The target was a DUF3343 domain-containing protein from Veillonella.

Target sequence: YYKSVRYYGFYCRRKFSEIIMDIVILFTSYYFADKTDKILTKEGLDFKLIPVPTEISDACGLAIRIKPELLTSVQQIMEENRISSSHIYYYEKGKKPILYK

Starting antibody Fv, numbered sequentially along each chain: VH: EVQLLESGGGLVQPGGSLRLSCAASGLTISGIRMTWVRQAPGKGLEWVSGIGYTDSQTYYADSVKGRFTISRDNSKNTLYLQMNSLRAEDTAVYYCAKKTFPSSSALYWGQGTLVTVSS VL: DIQMTQSPSSLSASVGDRVTITCRSSQGDENYFAWYQQKPEKAPQSLIYAASNLESGVPSRFSGSGSGTDFTLTISNLQPEDFATYYCQQFDKGYYTFGGGTKVEIK

Predicted structure:
């Protein structure tokens, strides 16, 4: 029983780790990636402009990487500024990306 | 319909404390930029404090930094301003405001609540 | 920090006049620049967003322009309901800055 409780605590930590996977947002054009970078910088959000990860695509391009808690706010900002995204993924380096959609 | 309703204003002595509330209806305030702006009698608008897209992104004017604390209770859909060590120059109407949609440049304002700091 | 200088601080005008209010910002960004109208004993109301876009319901006699450091609010064909105080505002990285205000009074 004691081992079960300890292992259960380990499962909780693993679950929290999986919840903190980052979000990567792809854009329909370089113009939209650049525009998003400038707007999110002005808004003071914590984000990174990155090359599209090879786990997602070999195509040249730029993407935005954010913490998952910011996704709703970033989507609202993009909508307000008429910014089109192509795809959104849950992302961890070296693992198969999971389409958020 | 979106409404912002401020409350908690009143008369307080210098050095006292007061907590302002801004109850929101018609929208959920979590993840939305919100702010407090004050206006002393016969004077212009002065930005006081803001809260960003997360509850930890808090901002203060130099005149209130260390004395005022902005916070948000998402379960009550209410924005707060805790005002400590109040001074006579804090006397003003305090407005709650949020960023508008679709623009990030403009604010939607509540009705305001009067704070008077006097002996 | 953004420095904002709004001018004039007050002006007197007649119904039908064209009035111009200016706001100079040290680090202006038209996408984060707004104008407000405030009538006595009332909360400010948004008039123009993103420097040049009228809010819904705002009469077309109001117009805004500018970029960079210089921004202008123009009221053509001034009406009795336009006698109020006007404020410019800039937002940057969590901070709002307001101009000092312009009181438009009836001559």
């Amino acid at each position: 029983y004691y081992k079960s409780v300890r292992y259960y605590g380990f499962y909780c930590r693993r679950k929290f780790s999986e919840i903190i996977m980052d979000i990567v947002i792809l854009f329909t054009s370089y113009y939209f990636a650049d525009k998003t970078d400038k707007i999110l910088t002005k808004e003071g959000l914590d984000f990174k402009l990155i090359p599209v990860p090879t786990e997602i695509s070999d195509a040249c391009g730029l993407a935005i990487r954010i913490k998952p808690e910011l996704l709703t706010s970033v989507q609202q900002i993009m909508e307000e500024n008429r910014i089109s995204s192509s795809h959104i993924y849950y992302y961890e380096k070296g693992k198969k990306p999971i389409l958020y959609k | 319909e979106v409404q912002l309703l401020e409350s908690g204003g009143g008369l307080v002595q210098p050095g006292g404390s007061l907590r302002l509330s801004c109850a929101a209806s018609g929208l959920t305030i979590s993840g939305i930029r919100m702010t407090w702006v004050r206006q002393a009698p016969g004077k212009g608008l002065e930005w006081v404090s803001g809260i960003g897209y997360t509850d930890s992104q808090t901002y203060y004017a130099d005149s209130v930094k260390g004395r005022f604390t902005i916070s948000r209770d998402n379960s009550k859909n209410t924005l707060y301003l805790q005002m400590n060590s109040l001074r006579a120059e804090d006397t003003a109407v305090y407005y709650c405001a949020k960023k508008t949609f679709p623009s990030s440049s403009a604010l939607y304002w509540g009705q305001g609540t009067l704070v008077t700091v006097s002996s | 920090d953004i420095q904002m200088t709004q001018s004039p601080s007050s002006l007197s005008a007649s119904v039908g006049d064209r009035v111009t209010i200016t706001c100079r910002s040290s680090q202006g960004d038209e996408n984060y620049f707004a104008w407000y109208q405030q009538k006595p004993e009332k909360a400010p109301q948004s008039l123009i967003y993103a420097a040049s876009n009228l809010e819904s319901g705002v009469p077309s006699r109001f117009s805004g322009s500018g970029s960079g450091t210089d921004f202008t609010l123009t009221i053509s064909n001034l009406q009795p309901e336009d006698f109020a105080t006007y404020y410019c505002q800039q937002f940057d990285k969590g901070y709002y800055t307001f101009g000092g205000g312009t009181k438009v009074e009836i001559k």

Every structure and every gain or loss described here was estimated by computation, not measured.

## Candidate 1: light-chain Y32D

Light-chain Y32D was expected to hurt severely. In CDR-L1, the tyrosine had rested against target K42 and E43 and hydrogen-bonded to E43. With aspartate, the complex could not be modelled reliably. The shorter side chain probably gave up those contacts while bringing negative charge near a glutamate. The starting design remained the parent sequence.

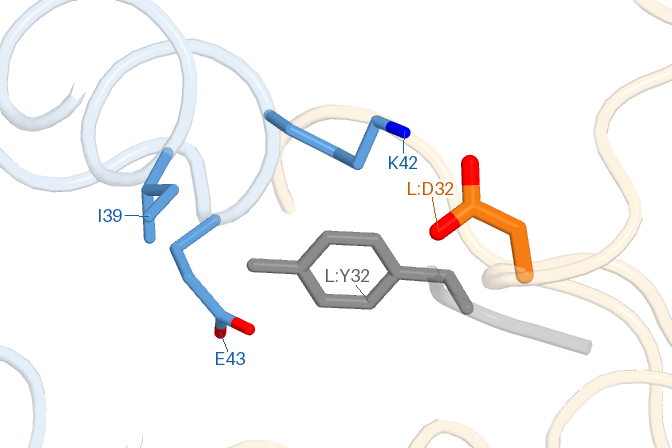
Light-chain Y32D, with the old side chain in gray, the new one in orange and target I39, K42 and E43 in blue. The close-ups each come from a single predicted structure, whose polar contacts are dashed; the discussion ignores those that don't recur across predictions.

## Candidate 2: heavy-chain K99Q

The CDR-H3 replacement heavy-chain K99Q was expected to hurt and was dropped. Lysine had formed a salt bridge with target E80, which neutral glutamine could not reproduce. No dependable binding arrangement emerged, so it was unclear whether the charge or an effect on loop shape mattered.

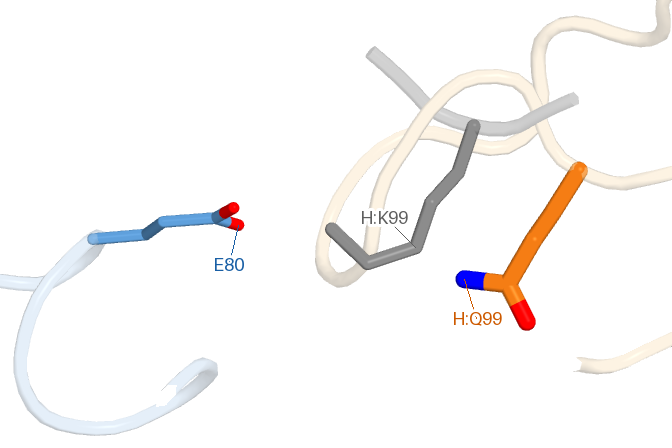
Heavy-chain K99Q beside target E80.

## Candidate 3: heavy-chain S104D

Heavy-chain S104D, expected to hurt badly, was not kept. This CDR-H3 serine had hydrogen-bonded to target E43 and E80. The candidate's placement was uncertain, but exchanging a hydroxyl for a carboxylate near two glutamates plausibly caused repulsion.

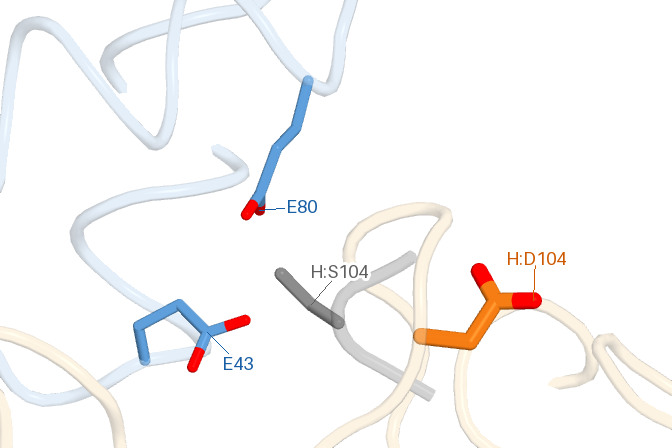
Heavy-chain S104D with target E43 and E80.

## Candidate 4: heavy-chain K99S and F101K

Together, heavy-chain K99S and F101K were expected to hurt greatly, and the parent sequence stood. In CDR-H3, K99 had paired with target E80, while the F101 ring lay against target E79 and E80. The candidate gave no reliable complex, and the damage could not be assigned to either replacement alone.

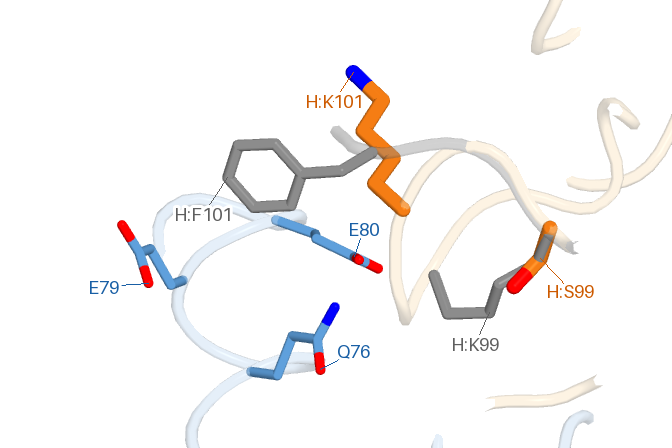
Heavy-chain K99S and F101K laid onto the parent sequence's pose, near target Q76, E79 and E80.

## Candidate 5: heavy-chain D55S and light-chain F91Y

Combining heavy-chain D55S with light-chain F91Y was expected to help, and both entered the parent sequence. Heavy-chain position 55, in CDR-H2, had no persistent target contact before or after. In CDR-L3, tyrosine preserved the phenylalanine's packing against target E43 and added a hydrogen bond to that residue's backbone. The new hydroxyl offered a plausible explanation, although neither replacement was tested separately.

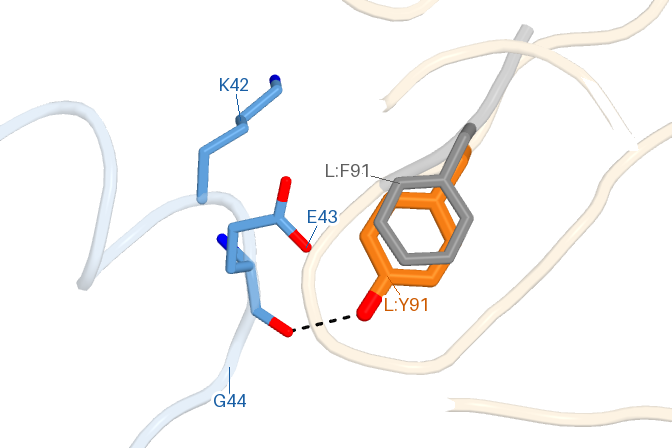
Light-chain F91Y with target K42, E43 and G44.

## Candidate 6: light-chain Y32Q

On the new parent sequence, light-chain Y32Q was expected to hurt substantially and was discarded. Glutamine could donate hydrogen bonds, but lacked the reach and flat ring that tyrosine had presented to target K42 and E43. No trustworthy structure resulted, suggesting that polarity alone was insufficient.

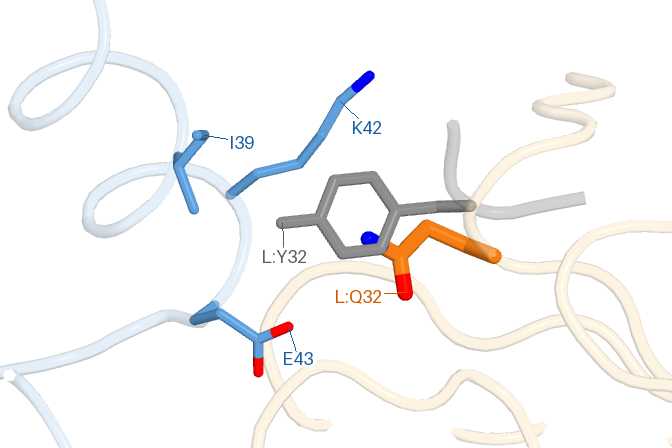
Light-chain Y32Q near target I39, K42 and E43.

## Candidate 7: light-chain Y32N

Light-chain Y32N was also expected to hurt severely, leaving the parent sequence unchanged. The interface could not be resolved with confidence. Asparagine, shorter still than glutamine, probably could neither cover target K42 nor reach the hydrogen bond that tyrosine had made to target E43.

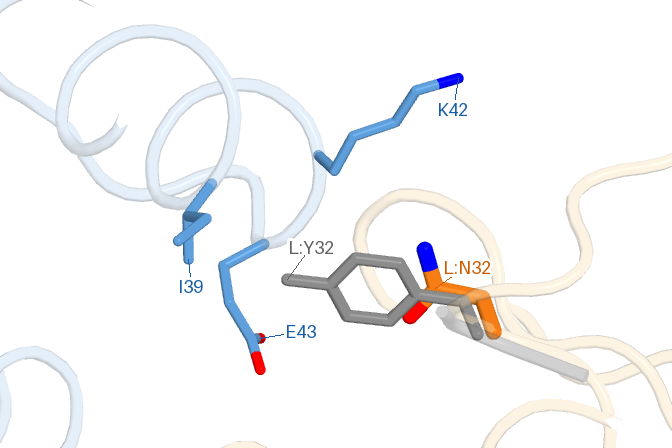
Light-chain Y32N alongside target I39, K42 and E43.

## Candidate 8: heavy-chain K99P

Heavy-chain K99P was expected to help and was carried forward. The salt bridge to target E80 disappeared, and proline made no lasting target contact of its own. Elsewhere in CDR-H3, heavy-chain P102 gained packing against target Q76 as heavy-chain F101 lost it, and heavy-chain S103 gained packing against target I77. Proline's restricted backbone may have settled the loop into a better fit, a compensation that glutamine presumably had not offered.

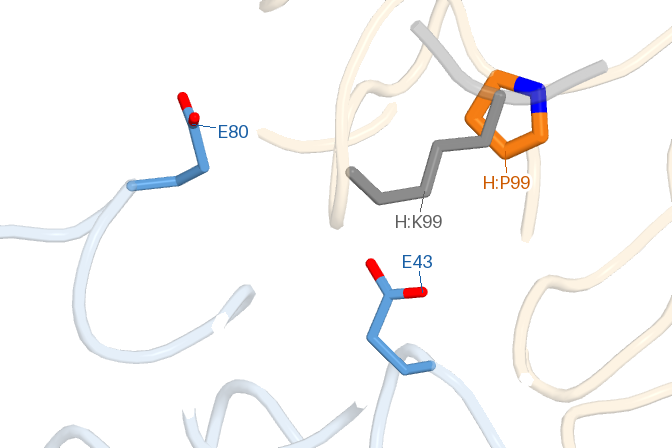
Heavy-chain K99P with target E43 and E80.

## Candidate 9: heavy-chain S103F

Expected to hurt greatly, heavy-chain S103F was set aside. The small CDR-H3 serine had nestled against target E43 and I77 and hydrogen-bonded to target N81. Phenylalanine removed the hydroxyl and probably overcrowded the space, though there was no dependable model to confirm a clash.

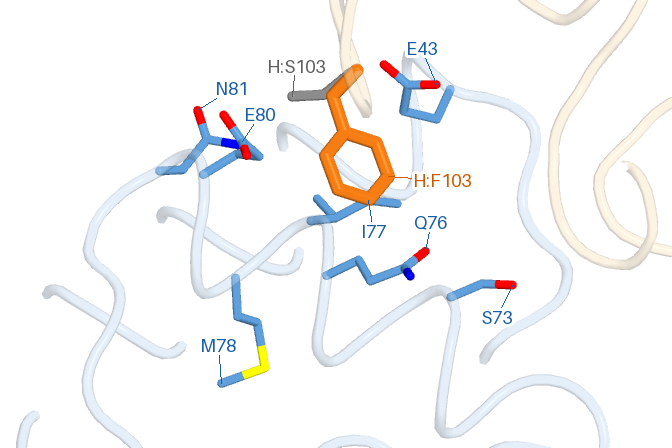
Heavy-chain S103F laid onto the parent sequence's pose, among target residues including E43, I77, E80 and N81.

## Candidate 10: light-chain Y32F

Light-chain Y32F was expected to hurt badly and was not adopted. Phenylalanine retained the ring that had met target K42 and E43, yet the antibody could no longer be placed confidently. Since only the hydroxyl had been removed, its hydrogen bond to target E43 appeared important. All four replacements here pointed to a need for a donor held at tyrosine's reach.

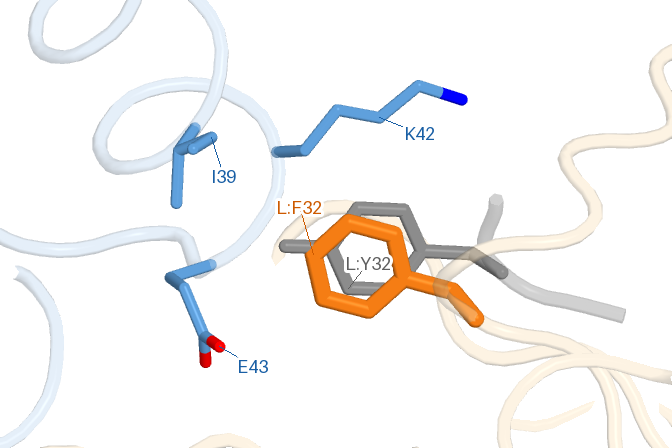
Light-chain Y32F beside target I39, K42 and E43.

## Candidate 11: heavy-chain T54I

In CDR-H2, heavy-chain T54I was expected to hurt, so threonine stayed. Threonine had touched target L70, whereas isoleucine touched both L70 and E69. The broader contact did not explain the result, although placing a nonpolar group beside a glutamate may have carried a cost.

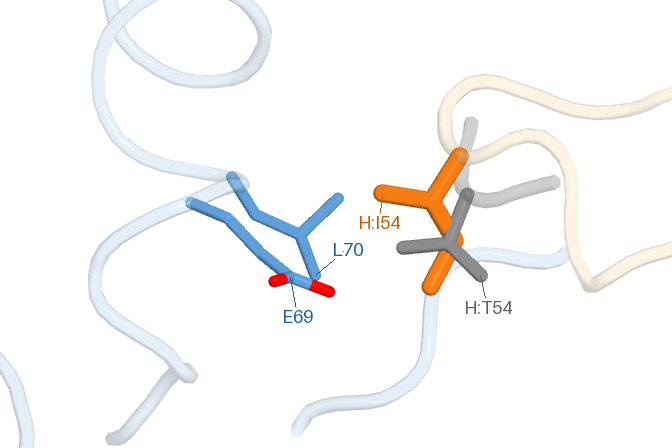
Heavy-chain T54I with target E69 and L70.

## Candidate 12: heavy-chain Y53R

Heavy-chain Y53R was expected to hurt severely and was dropped. The CDR-H2 tyrosine had hydrogen-bonded to target E43 and packed against target E43, L45, S73 and I77. Arginine yielded no reliable arrangement. Its charge might have complemented the glutamate, but probably suited the hydrophobic leucine and isoleucine poorly.

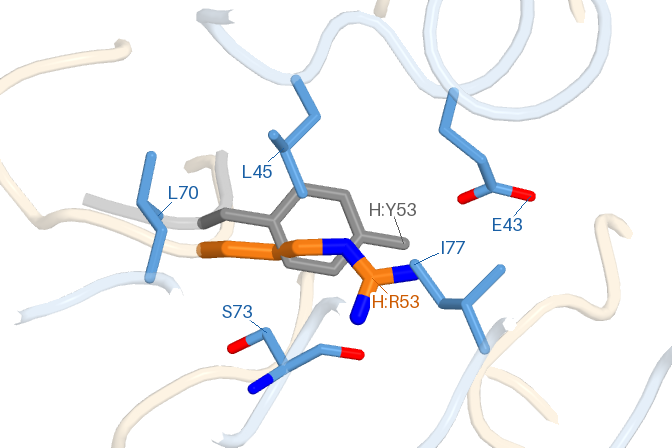
Heavy-chain Y53R laid onto the parent sequence's pose, with target E43, L45, L70, S73 and I77.

## Candidate 13: light-chain K93G

The CDR-L3 replacement light-chain K93G was expected to hurt, and the parent sequence kept its lysine. Glycine preserved the backbone-to-backbone hydrogen bond with target K42 but lost the packing against target T41 and K42. The side chain therefore seemed to supply useful contact, and glycine may also have loosened the loop.

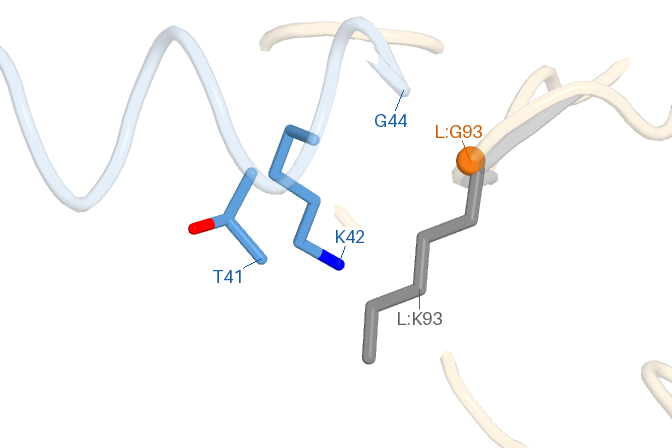
Light-chain K93G near target T41, K42 and G44.

## Candidate 14: heavy-chain Y53N

Heavy-chain Y53N, expected to hurt, was not retained. Asparagine touched only target L45, losing tyrosine's hydrogen bond to target E43 and its packing against target E43, S73 and I77. Alongside the arginine result, this suggested that the site favored a broad ring with a polar tip.

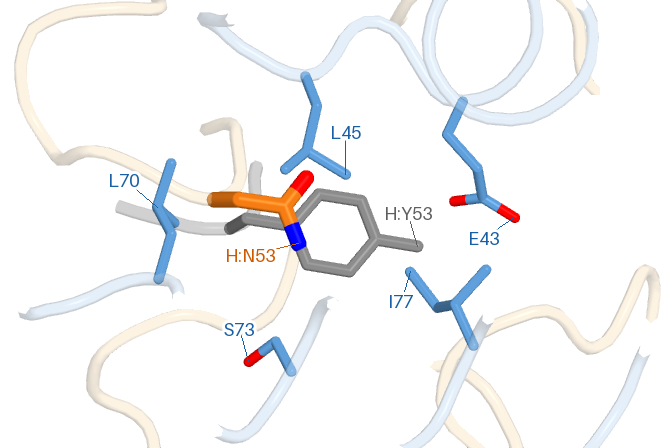
Heavy-chain Y53N with target E43, L45, L70, S73 and I77.

## Candidate 15: heavy-chain P102L

Heavy-chain P102L was expected to help and joined the parent sequence. The CDR-H3 proline had lain against target Q76, I77 and E80. Leucine packed against target S73, Q76 and I77, while its backbone hydrogen-bonded to target E80. The benefit may have come from reaching farther along the target helix and from restoring the backbone NH that proline lacked.

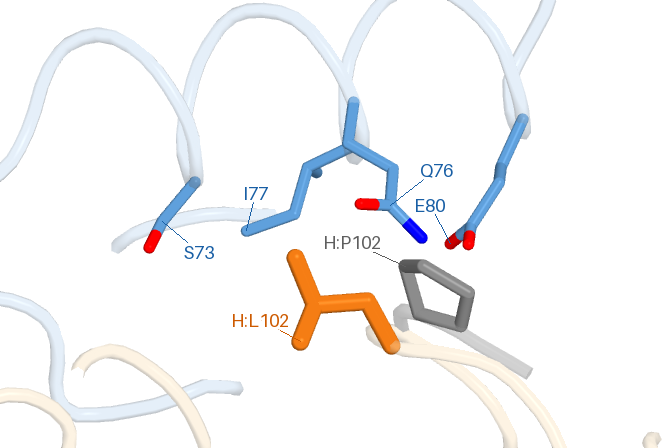
Heavy-chain P102L beside target S73, Q76, I77 and E80.

## Candidate 16: light-chain Y91L

Light-chain Y91L was expected to hurt greatly and was discarded. Tyrosine had rested on target E43 and hydrogen-bonded to its backbone, whereas leucine left the binding geometry uncertain. Because phenylalanine had supported packing here earlier, losing the flat ring probably mattered in addition to losing the hydroxyl.

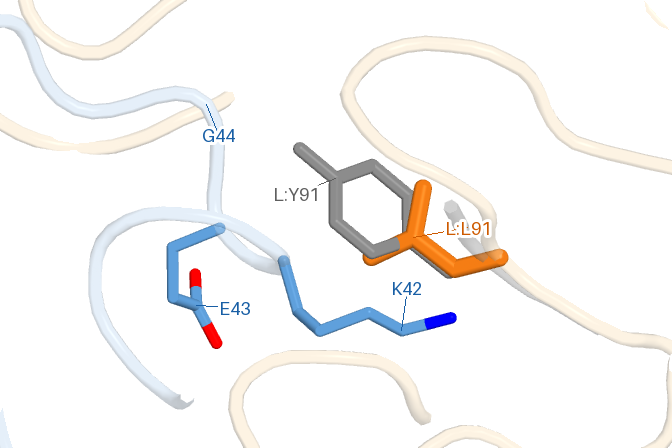
Light-chain Y91L laid onto the parent sequence's pose, near target K42, E43 and G44.

## Candidate 17: heavy-chain L102F

Heavy-chain L102F was expected to hurt, so leucine remained. Both residues packed against target S73, Q76 and I77 and made a backbone hydrogen bond to target E80. The contacts thus left the difference unexplained, though the larger, rigid ring may have fitted the helix less comfortably.

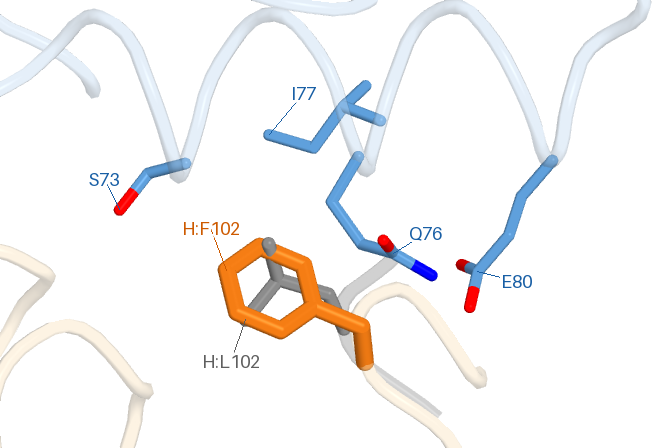
Heavy-chain L102F with target S73, Q76, I77 and E80.

## Final design and what the predictions favored

The best design was candidate 15: VH: EVQLLESGGGLVQPGGSLRLSCAASGLTISGIRMTWVRQAPGKGLEWVSGIGYTSSQTYYADSVKGRFTISRDNSKNTLYLQMNSLRAEDTAVYYCAKPTFLSSSALYWGQGTLVTVSS VL: DIQMTQSPSSLSASVGDRVTITCRSSQGDENYFAWYQQKPEKAPQSLIYAASNLESGVPSRFSGSGSGTDFTLTISNLQPEDFATYYCQQYDKGYYTFGGGTKVEIK

It carried heavy-chain D55S, K99P and P102L with light-chain F91Y. Together these were expected to help greatly relative to the start, and the interface was predicted with confidence.

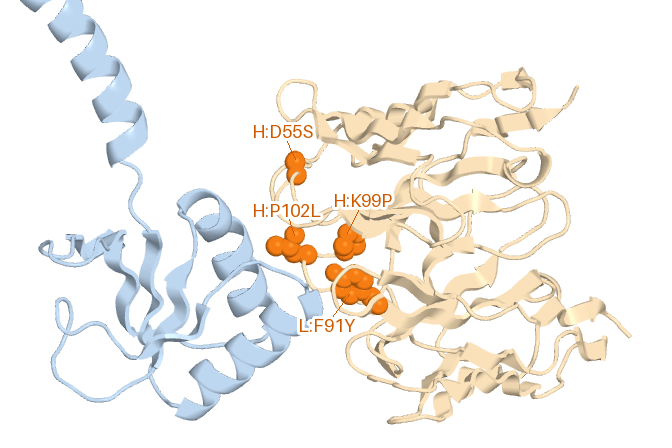
The whole final complex, with the target in pale blue, the binder in pale orange and side chains that differ from the start as orange spheres.

The predictions favored surrounding target E43 with tyrosines at light-chain 32, light-chain 91 and heavy-chain 53, each supplying both packing and a hydrogen bond. Charge pairing accompanied them, with heavy-chain R33 meeting target E43 and light-chain D29 and D92 meeting target K42, although those three positions were never varied. Light-chain K93 added packing against target T41 and K42.

Along the target helix containing S73 to N81, the preferred heavy-chain loop had proline at 99, apparently for shape, leucine at 102 for packing and a backbone hydrogen bond, and a small serine at 103, which in the final design hydrogen-bonded to target E80 and N81.

The predictions disfavored replacing any of the three tyrosines, stripping the side chain from light-chain 93, and giving the heavy chain an acid at 104, phenylalanine at 102 or 103, glutamine at 99 or isoleucine at 54. Overall, they appeared to favor close fit and well-placed hydrogen bonds over extra bulk or the preservation of every salt bridge.